Scientist: What surface does the binder cover on our target, a bacterial protein-glutamate methylesterase?

The target sequence is: MSKIRVLSVDDSALMRQIMTEIINSHSDMEMVATAPDPLVARDLIKKFNPDVLTLDVEMPRMDGLDFLEKLMRLRPMPVVMSPR

The starting design, a 78-residue minibinder, is: MPSLEEYKKMSLEELDKQFEEEVKAAKEAKRKLAKATAPEEAASAIMLIVIGAGRILQALRDRSPERFEKYYKQLRSL

Structure prediction before any mutation:
Amino acid sequence: MSKIRVLSVDDSALMRQIMTEIINSHSDMEMVATAPDPLVARDLIKKFNPDVLTLDVEMPRMDGLDFLEKLMRLRPMPVVMSPR
Amino acid sequence: MPSLEEYKKMSLEELDKQFEEEVKAAKEAKRKLAKATAPEEAASAIMLIVIGAGRILQALRDRSPERFEKYYKQLRSL
């Protein structure tokens, strides 16, 4: 199976660094990009076309559900949301 | 799974216990990831490996650099 291409959205730079190093330490997946917010994520999703999106629902600056609704209309894909 | 703010309120001893549980879950998720045949299965495993344990690390950064480094090394070596 080819590597699973992951894009992660989280407003914490530390968390994006942690997720990137963890994901890339596994041979069956890779982090193709990270984004601090859904607007940046939208552009990076177009550029990298990831297989999976991880979305932290606790982002305080933007409603992740509004972003998800728009994304699923335009580019349906598997999305993993962190549990509350 | 506790939020970041909930983890920040836990004692260091409580965080140790929570991290032990997250490592156990991450090891199981890694075994599932090795057997995954579909993106949906892999996505669930990725969340278990990175998000729960990552929140604990984020909560520890300013409170215990020693625990942060120890736990970070454990996650990278799974």
């Amino acid at each position: 199976m080819s590597k699973i291409r992951v894009l992660s959205v989280d407003d914490s730079a530390l968390m994006r660094q942690i997720m990137t190093e963890i994901i890339n330490s596994h041979s069956d997946m890779e982090m193709v990009a990270t984004a601090p917010d859904p607007l940046v994520a939208r552009d990076l999703i177009k550029k990298f076309n990831p297989d999976v999106l991880t979305l932290d629902v606790e982002m305080p600056r933007m409603d992740g559900l509004d972003f998800l609704e728009k994304l699923m209309r335009l580019r349906p894909m598997p999305v993993v949301m962190s549990p509350r | 799974m506790p939020s970041l703010e909930e983890y920040k309120k836990m004692s260091l001893e409580e965080l140790d216990k929570q991290f032990e549980e997250e490592v156990k879950a991450a090891k199981e998720a890694k075994r599932k990831l090795a057997k995954a045949t579909a993106p949906e299965e892999a996505a669930s495993a990725i969340m278990l490996i990175v998000i729960g344990a990552g929140r604990i690390l984020q909560a520890l950064r300013d409170r215990s650099p020693e625990r942060f480094e120890k736990y970070y090394k454990q996650l990278r070596s799974l």

Colleague: It is a largely hydrophobic patch of helix and strands, bordered by loops bearing acidic residues. All structures and binding effects here are computed predictions, not laboratory measurements. Each mutant is built on and compared with the best design so far, the reference.

Scientist: Characterise the effect of R55V, in the binder's helix 3.

Colleague: The starting design has no reliable pose, so Arg55 has no assignable contacts. The effect is neutral, with predicted binding about the same. The mutant cannot be placed reliably either, so this reveals little about the position.

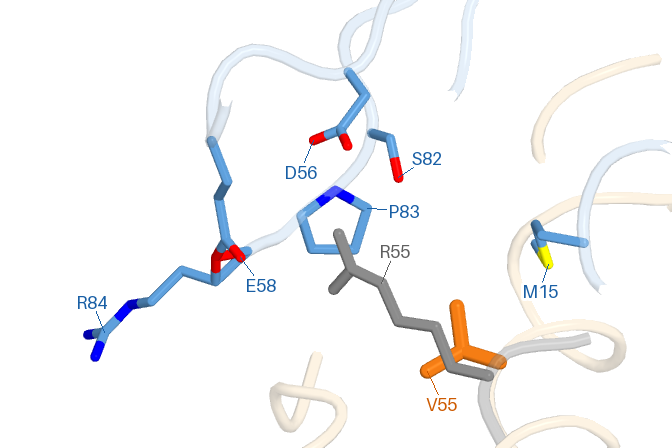
R55V near target Asp56 and Glu58, with the old side chain gray, the new one orange and target residues blue. Each close-up shows one of several predicted models, with close polar atoms joined by dashes; the discussion ignores those that don't recur across predictions.

Scientist: Is A42R, in the same helix, worth making?

Colleague: Ala42 likewise has no assignable contacts. Probably, yes: a gain in binding is predicted, and this becomes the reference. Arg42 rests against target Ile4 and forms a salt bridge with target Asp28, which may help settle the pose.

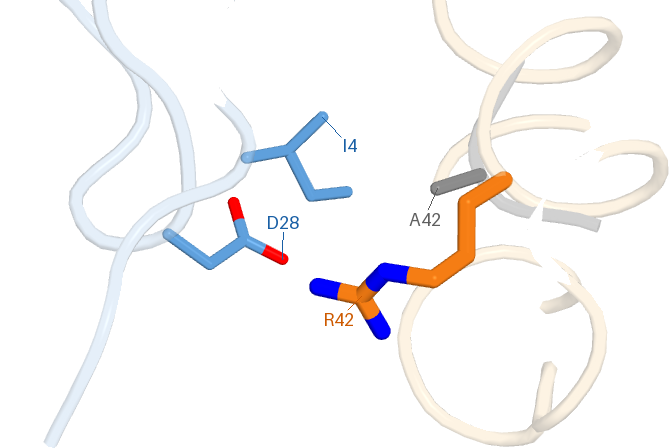
A42R beside target Ile4 and Asp28.

Scientist: Would dropping R61W, further along helix 3, mean missing a better binder?

Colleague: Arg61 touches target Leu14. No, predicted binding is about the same. Tryptophan keeps that contact, while gains and losses elsewhere may cancel.

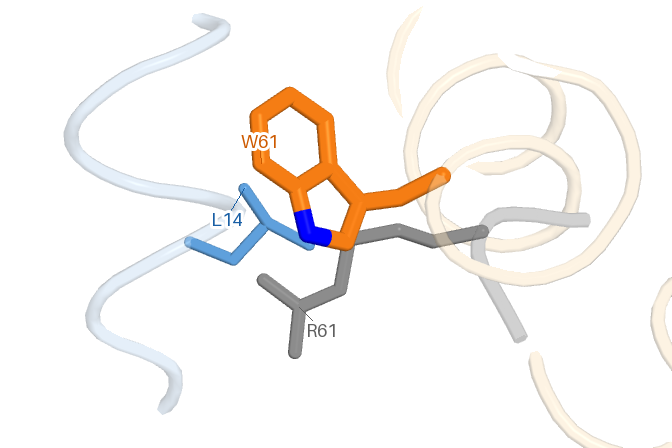
R61W beside target Leu14.

Scientist: True or false: L60A would outperform the reference.

Colleague: Leu60, in helix 3, makes no consistent target contact. False, it is predicted to underperform. The pose becomes uncertain, perhaps because leucine supports the binder's own fold.

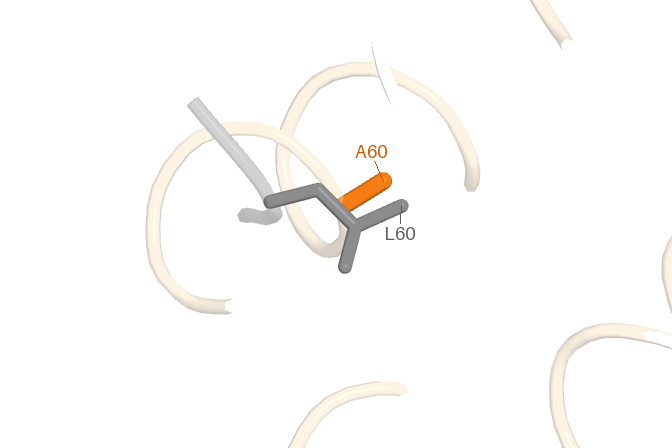
L60A, with no target residue close enough to draw.

Scientist: Rank R42I against the reference.

Colleague: Arg42 contacts target Ile4 and Asp28. The two look equivalent in predicted binding. Isoleucine keeps the Ile4 contact without the salt bridge, suggesting that reaching this hydrophobic spot matters more than charge.

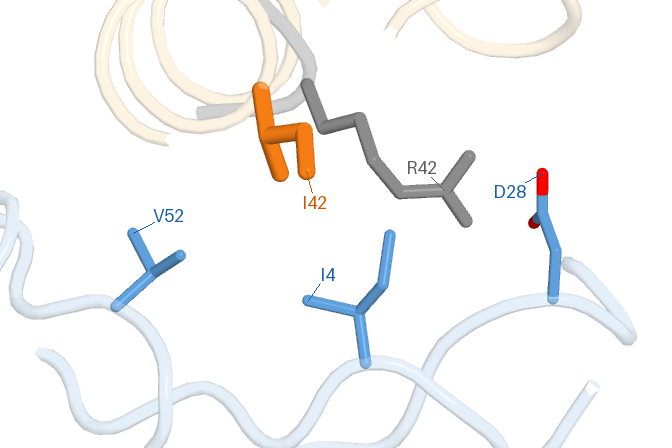
R42I near target Ile4, Asp28 and Val52.

Scientist: How would you characterise I46E, in helix 3?

Colleague: Ile46 lies against target Ile23 and Met29. Unfavourable: predicted binding suffers. No dependable pose remains, probably because burying a carboxylate among hydrophobic side chains is costly.

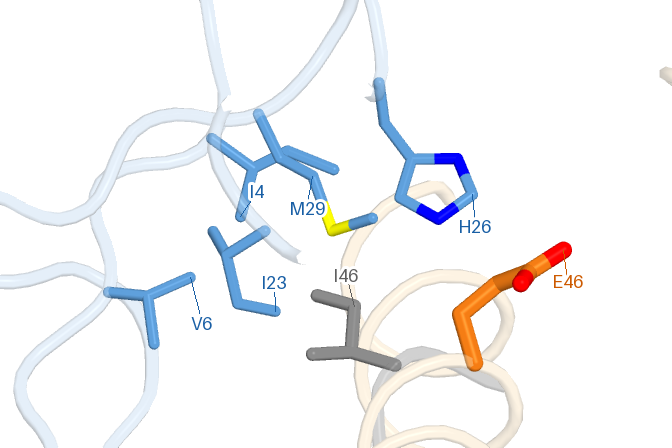
I46E near target Ile23, His26 and Met29.

Scientist: What about M1W, in the binder's opening loop? Worth it?

Colleague: Met1 touches target Pro83. Not for binding; no real change is expected. Tryptophan meets the same proline, so its larger surface apparently adds little.

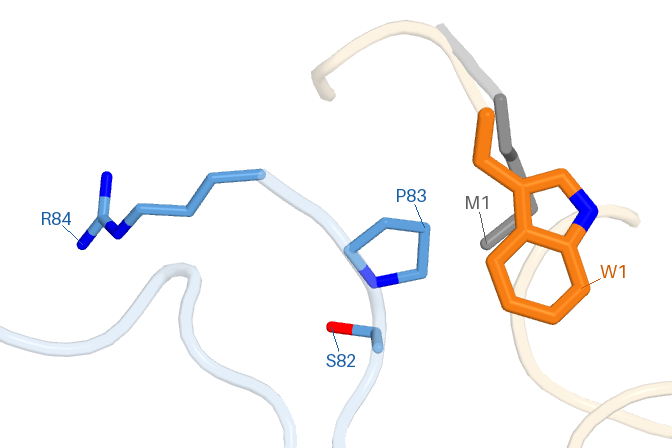
M1W beside target Ser82, Pro83 and Arg84.

Scientist: If I set aside M47S, in helix 3, do I lose a better binder?

Colleague: Met47 spans target Val80, Met81 and Ser82. No, it is predicted to bind about as well. Serine reaches only Val80, but new contacts, including a hydrogen bond from binder Lys30 to target His26, may compensate.

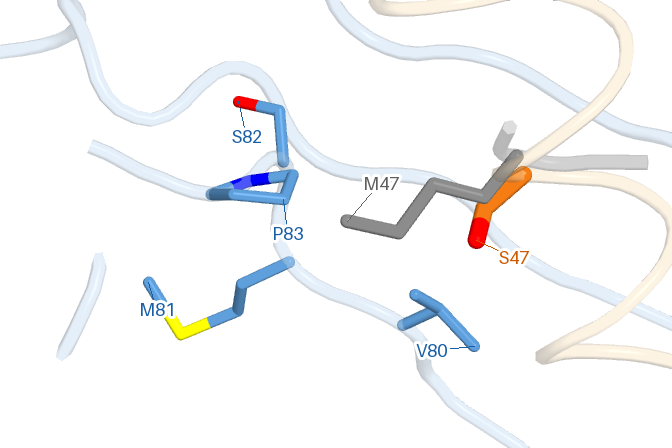
M47S beside target Val80, Met81 and Ser82.

Scientist: True or false: R61V would beat the reference.

Colleague: Arg61 leans on target Leu14. False, the two are predicted to tie. Valine also touches Leu14, so, as with tryptophan, a more hydrophobic residue seems to offer no advantage.

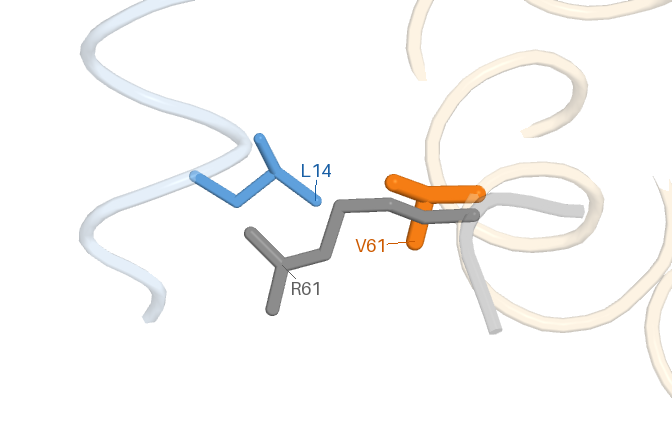
R61V beside target Leu14.

Scientist: Which binds more strongly, I46W or the reference?

Colleague: Ile46 contacts target Ile23 and Met29. Neither; they are modelled as equivalent. Tryptophan keeps Met29 and trades Ile23 for target His26. Given the glutamate result, hydrophobic character seems more important here than size.

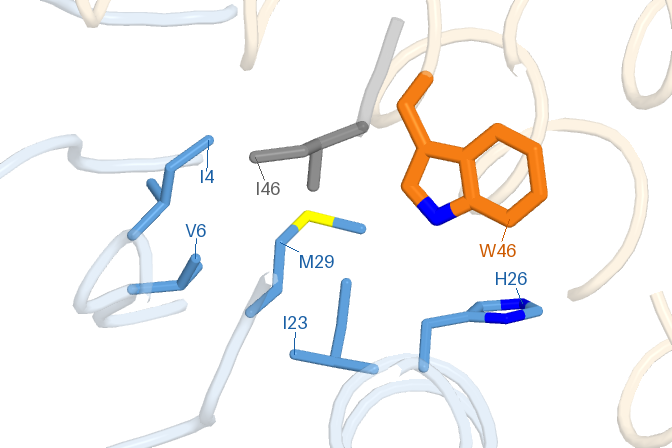
I46W near target Ile23, His26 and Met29.

Scientist: Characterise the effect of R61Q.

Colleague: Again, Arg61 touches target Leu14. Very favourable: predicted binding improves greatly, making this the reference. Glutamine still touches Leu14, while binder Pro39 gains contacts with target Ile4 and Val52 and some other packing is lost. A neutral polar residue may let the helix sit differently, but the local contact doesn't explain so large a gain.

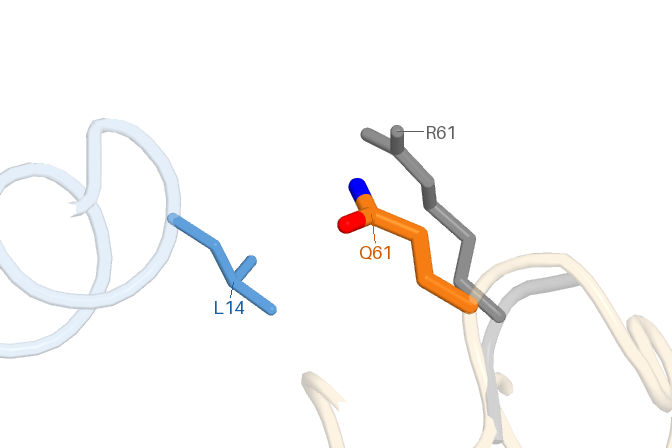
R61Q beside target Leu14, with the old binder laid onto the new pose.

Scientist: Is L75K, in helix 4, worthwhile?

Colleague: Leu75 rests on target Ile22. Probably not; binding is predicted to fall. Lysine touches target Ile18 instead, and its charge likely suits this hydrophobic helix face poorly.

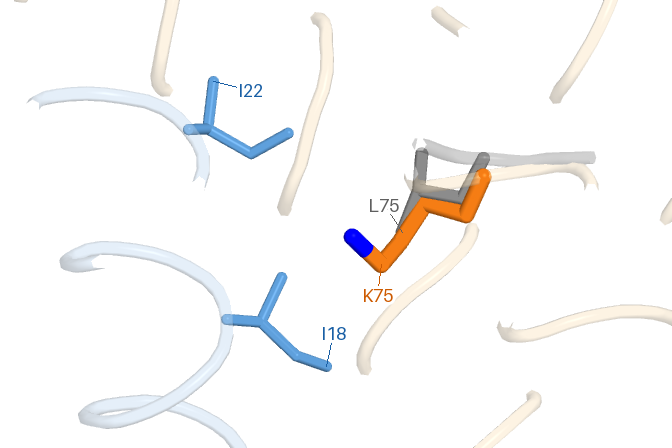
L75K beside target Ile18 and Ile22.

Scientist: Would leaving out G54L, in helix 3, cost us a better binder?

Colleague: Gly54 just grazes target Met15 and Ile18. No, leave it out; predicted binding declines sharply. The mutant has no reliable pose, suggesting that the helices approach too closely to admit leucine.

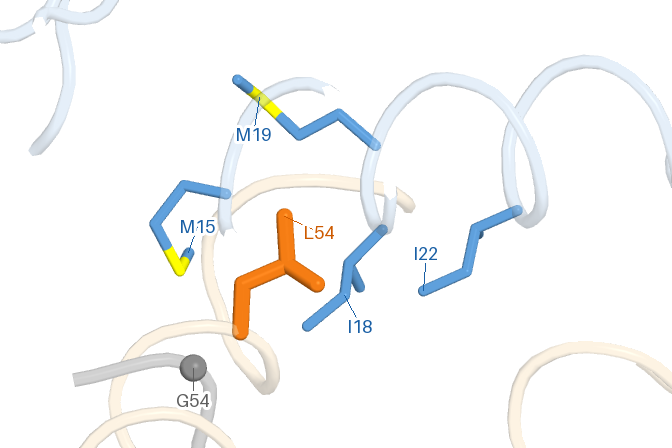
G54L near target Met15, Ile18, Met19 and Ile22.

Scientist: True or false: L57E, one turn along, would outperform the reference.

Colleague: Leu57 only brushes target Leu14 and Ile18. False, it is predicted to bind far worse. Glutamate touches Leu14, and binder Arg55 loses its salt bridges to target Asp56 and Glu58. A charge beside this hydrophobic patch may displace the helix.

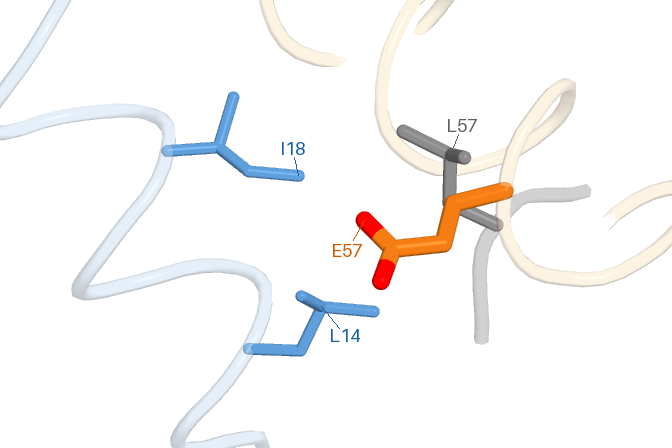
L57E beside target Leu14 and Ile18.

Scientist: How does A43F, early in helix 3, rank against the reference?

Colleague: Ala43 sits against target Val52. The reference is predicted to bind far more strongly. Phenylalanine reaches target Val6, Ile23, Met29, Val52, Thr54 and Val80, but binder Pro39 loses Val52 and binder Ile46 loses Ile23. The ring probably acts as a wedge, disturbing its neighbours' fit.

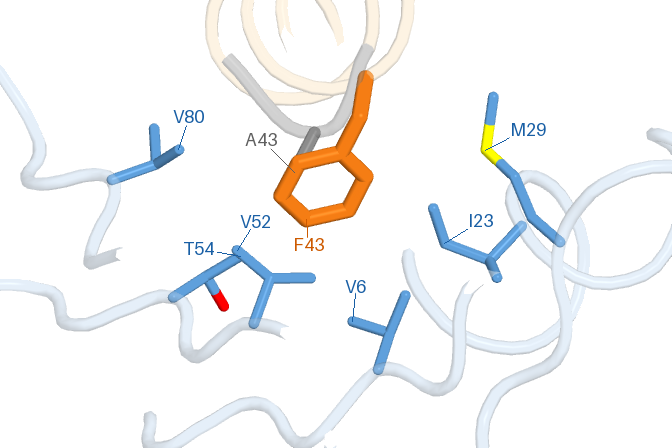
A43F among target Val6, Ile23, Met29, Val52, Thr54 and Val80.

Scientist: What is the effect of L33A, in helix 2?

Colleague: Leu33 touches target His26. Unfavourable: computed binding weakens. Alanine makes no lasting target contact, presumably being too short to reach.

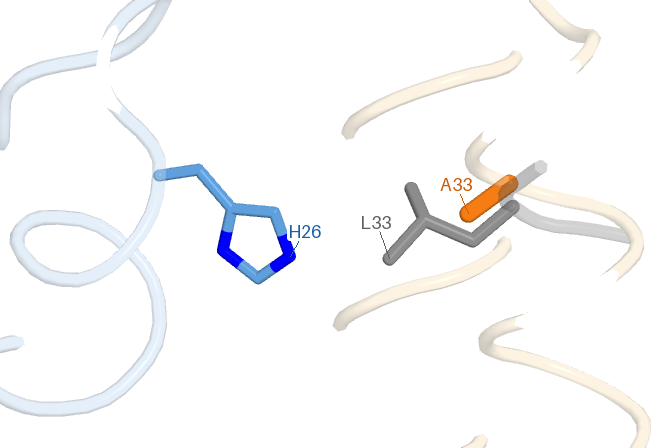
L33A near target His26.

Scientist: I'm thinking about I51Y, in helix 3. Worth it?

Colleague: Ile51 contacts target Ser82 and Pro83. Probably, yes: stronger binding is predicted, and it becomes the reference. Tyrosine keeps both, adds target Met15, Met19 and Asp56, and hydrogen-bonds to target Asp10. A ring tipped with a hydroxyl seems suited to this boundary between hydrophobic and acidic surfaces.

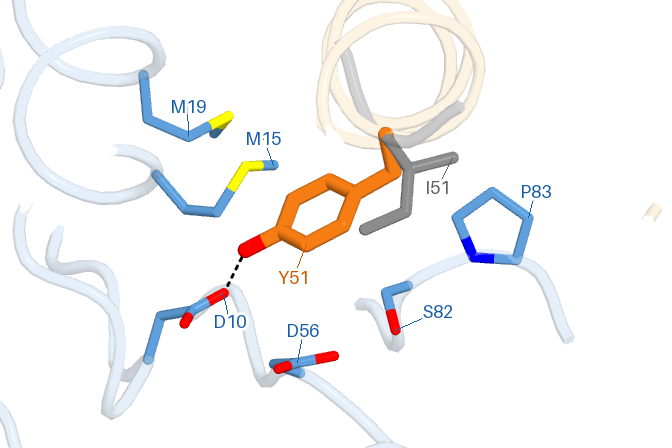
I51Y among target Asp10, Met15, Met19, Asp56, Ser82 and Pro83.

Scientist: Would skipping the neighbouring substitution V50A mean missing a better binder?

Colleague: Val50 meets target Ile18, Met19 and Ile22. Yes, keep it; it is predicted to bind better and becomes the reference. Alanine touches only Met19, while binder Ile46 now reaches Ile22. Less bulk may let the helices fit together more comfortably.

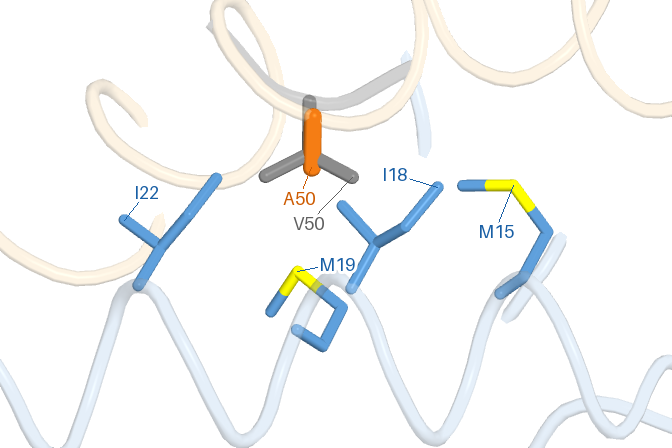
V50A near target Met15, Ile18, Met19 and Ile22.

Scientist: Which design is best overall?

Colleague: The one carrying A42R, V50A, I51Y and R61Q. It is predicted to bind far better than the start, with a confidently modelled interface.

Its sequence is: MPSLEEYKKMSLEELDKQFEEEVKAAKEAKRKLAKATAPEERASAIMLIAYGAGRILQALQDRSPERFEKYYKQLRSL

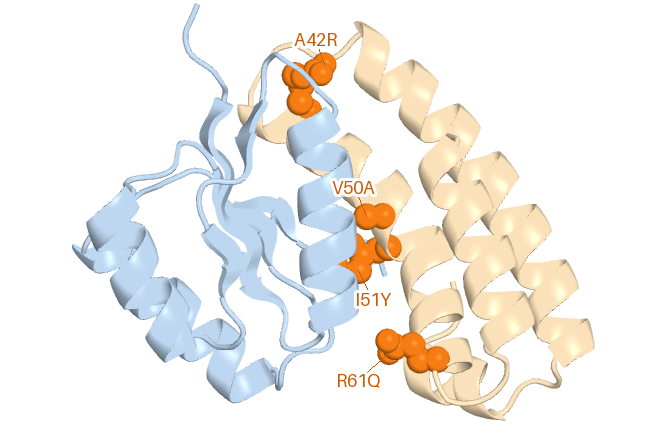
The final complex, with the target pale blue, the binder pale orange and side chains that differ from the start as orange spheres.

Scientist: So what does this target want from a binder?

Colleague: The predictions favour a closely fitting hydrophobic face on helix 3, with polar contacts around it. Binder Pro39 and Ala43 meet target Val52, while binder Ile46, Met47, Ala50 and Tyr51 gather around target Met19. At the edges, binder Arg42 pairs with target Asp28, and binder Arg55 with target Asp56 and Glu58. From helix 4, binder Phe68 and Leu75 cover target Leu14 and Ile18, and binder Tyr72 and Arg76 make polar contacts with target Glu21.

On the binder, they favour small residues at 43, 50 and 54, a hydrophobic one at 46, tyrosine at 51 and glutamine at 61. Arginine or isoleucine serves at 42, and positions 1 and 47 tolerate the substitutions tried. They argue against bulk at 43 or 54, glutamate at 46 or 57, lysine at 75, and trimming Leu33 or Leu60 to alanine. Overall, predicted binding seems to depend more on how well helix 3 sits than on how much any one side chain touches.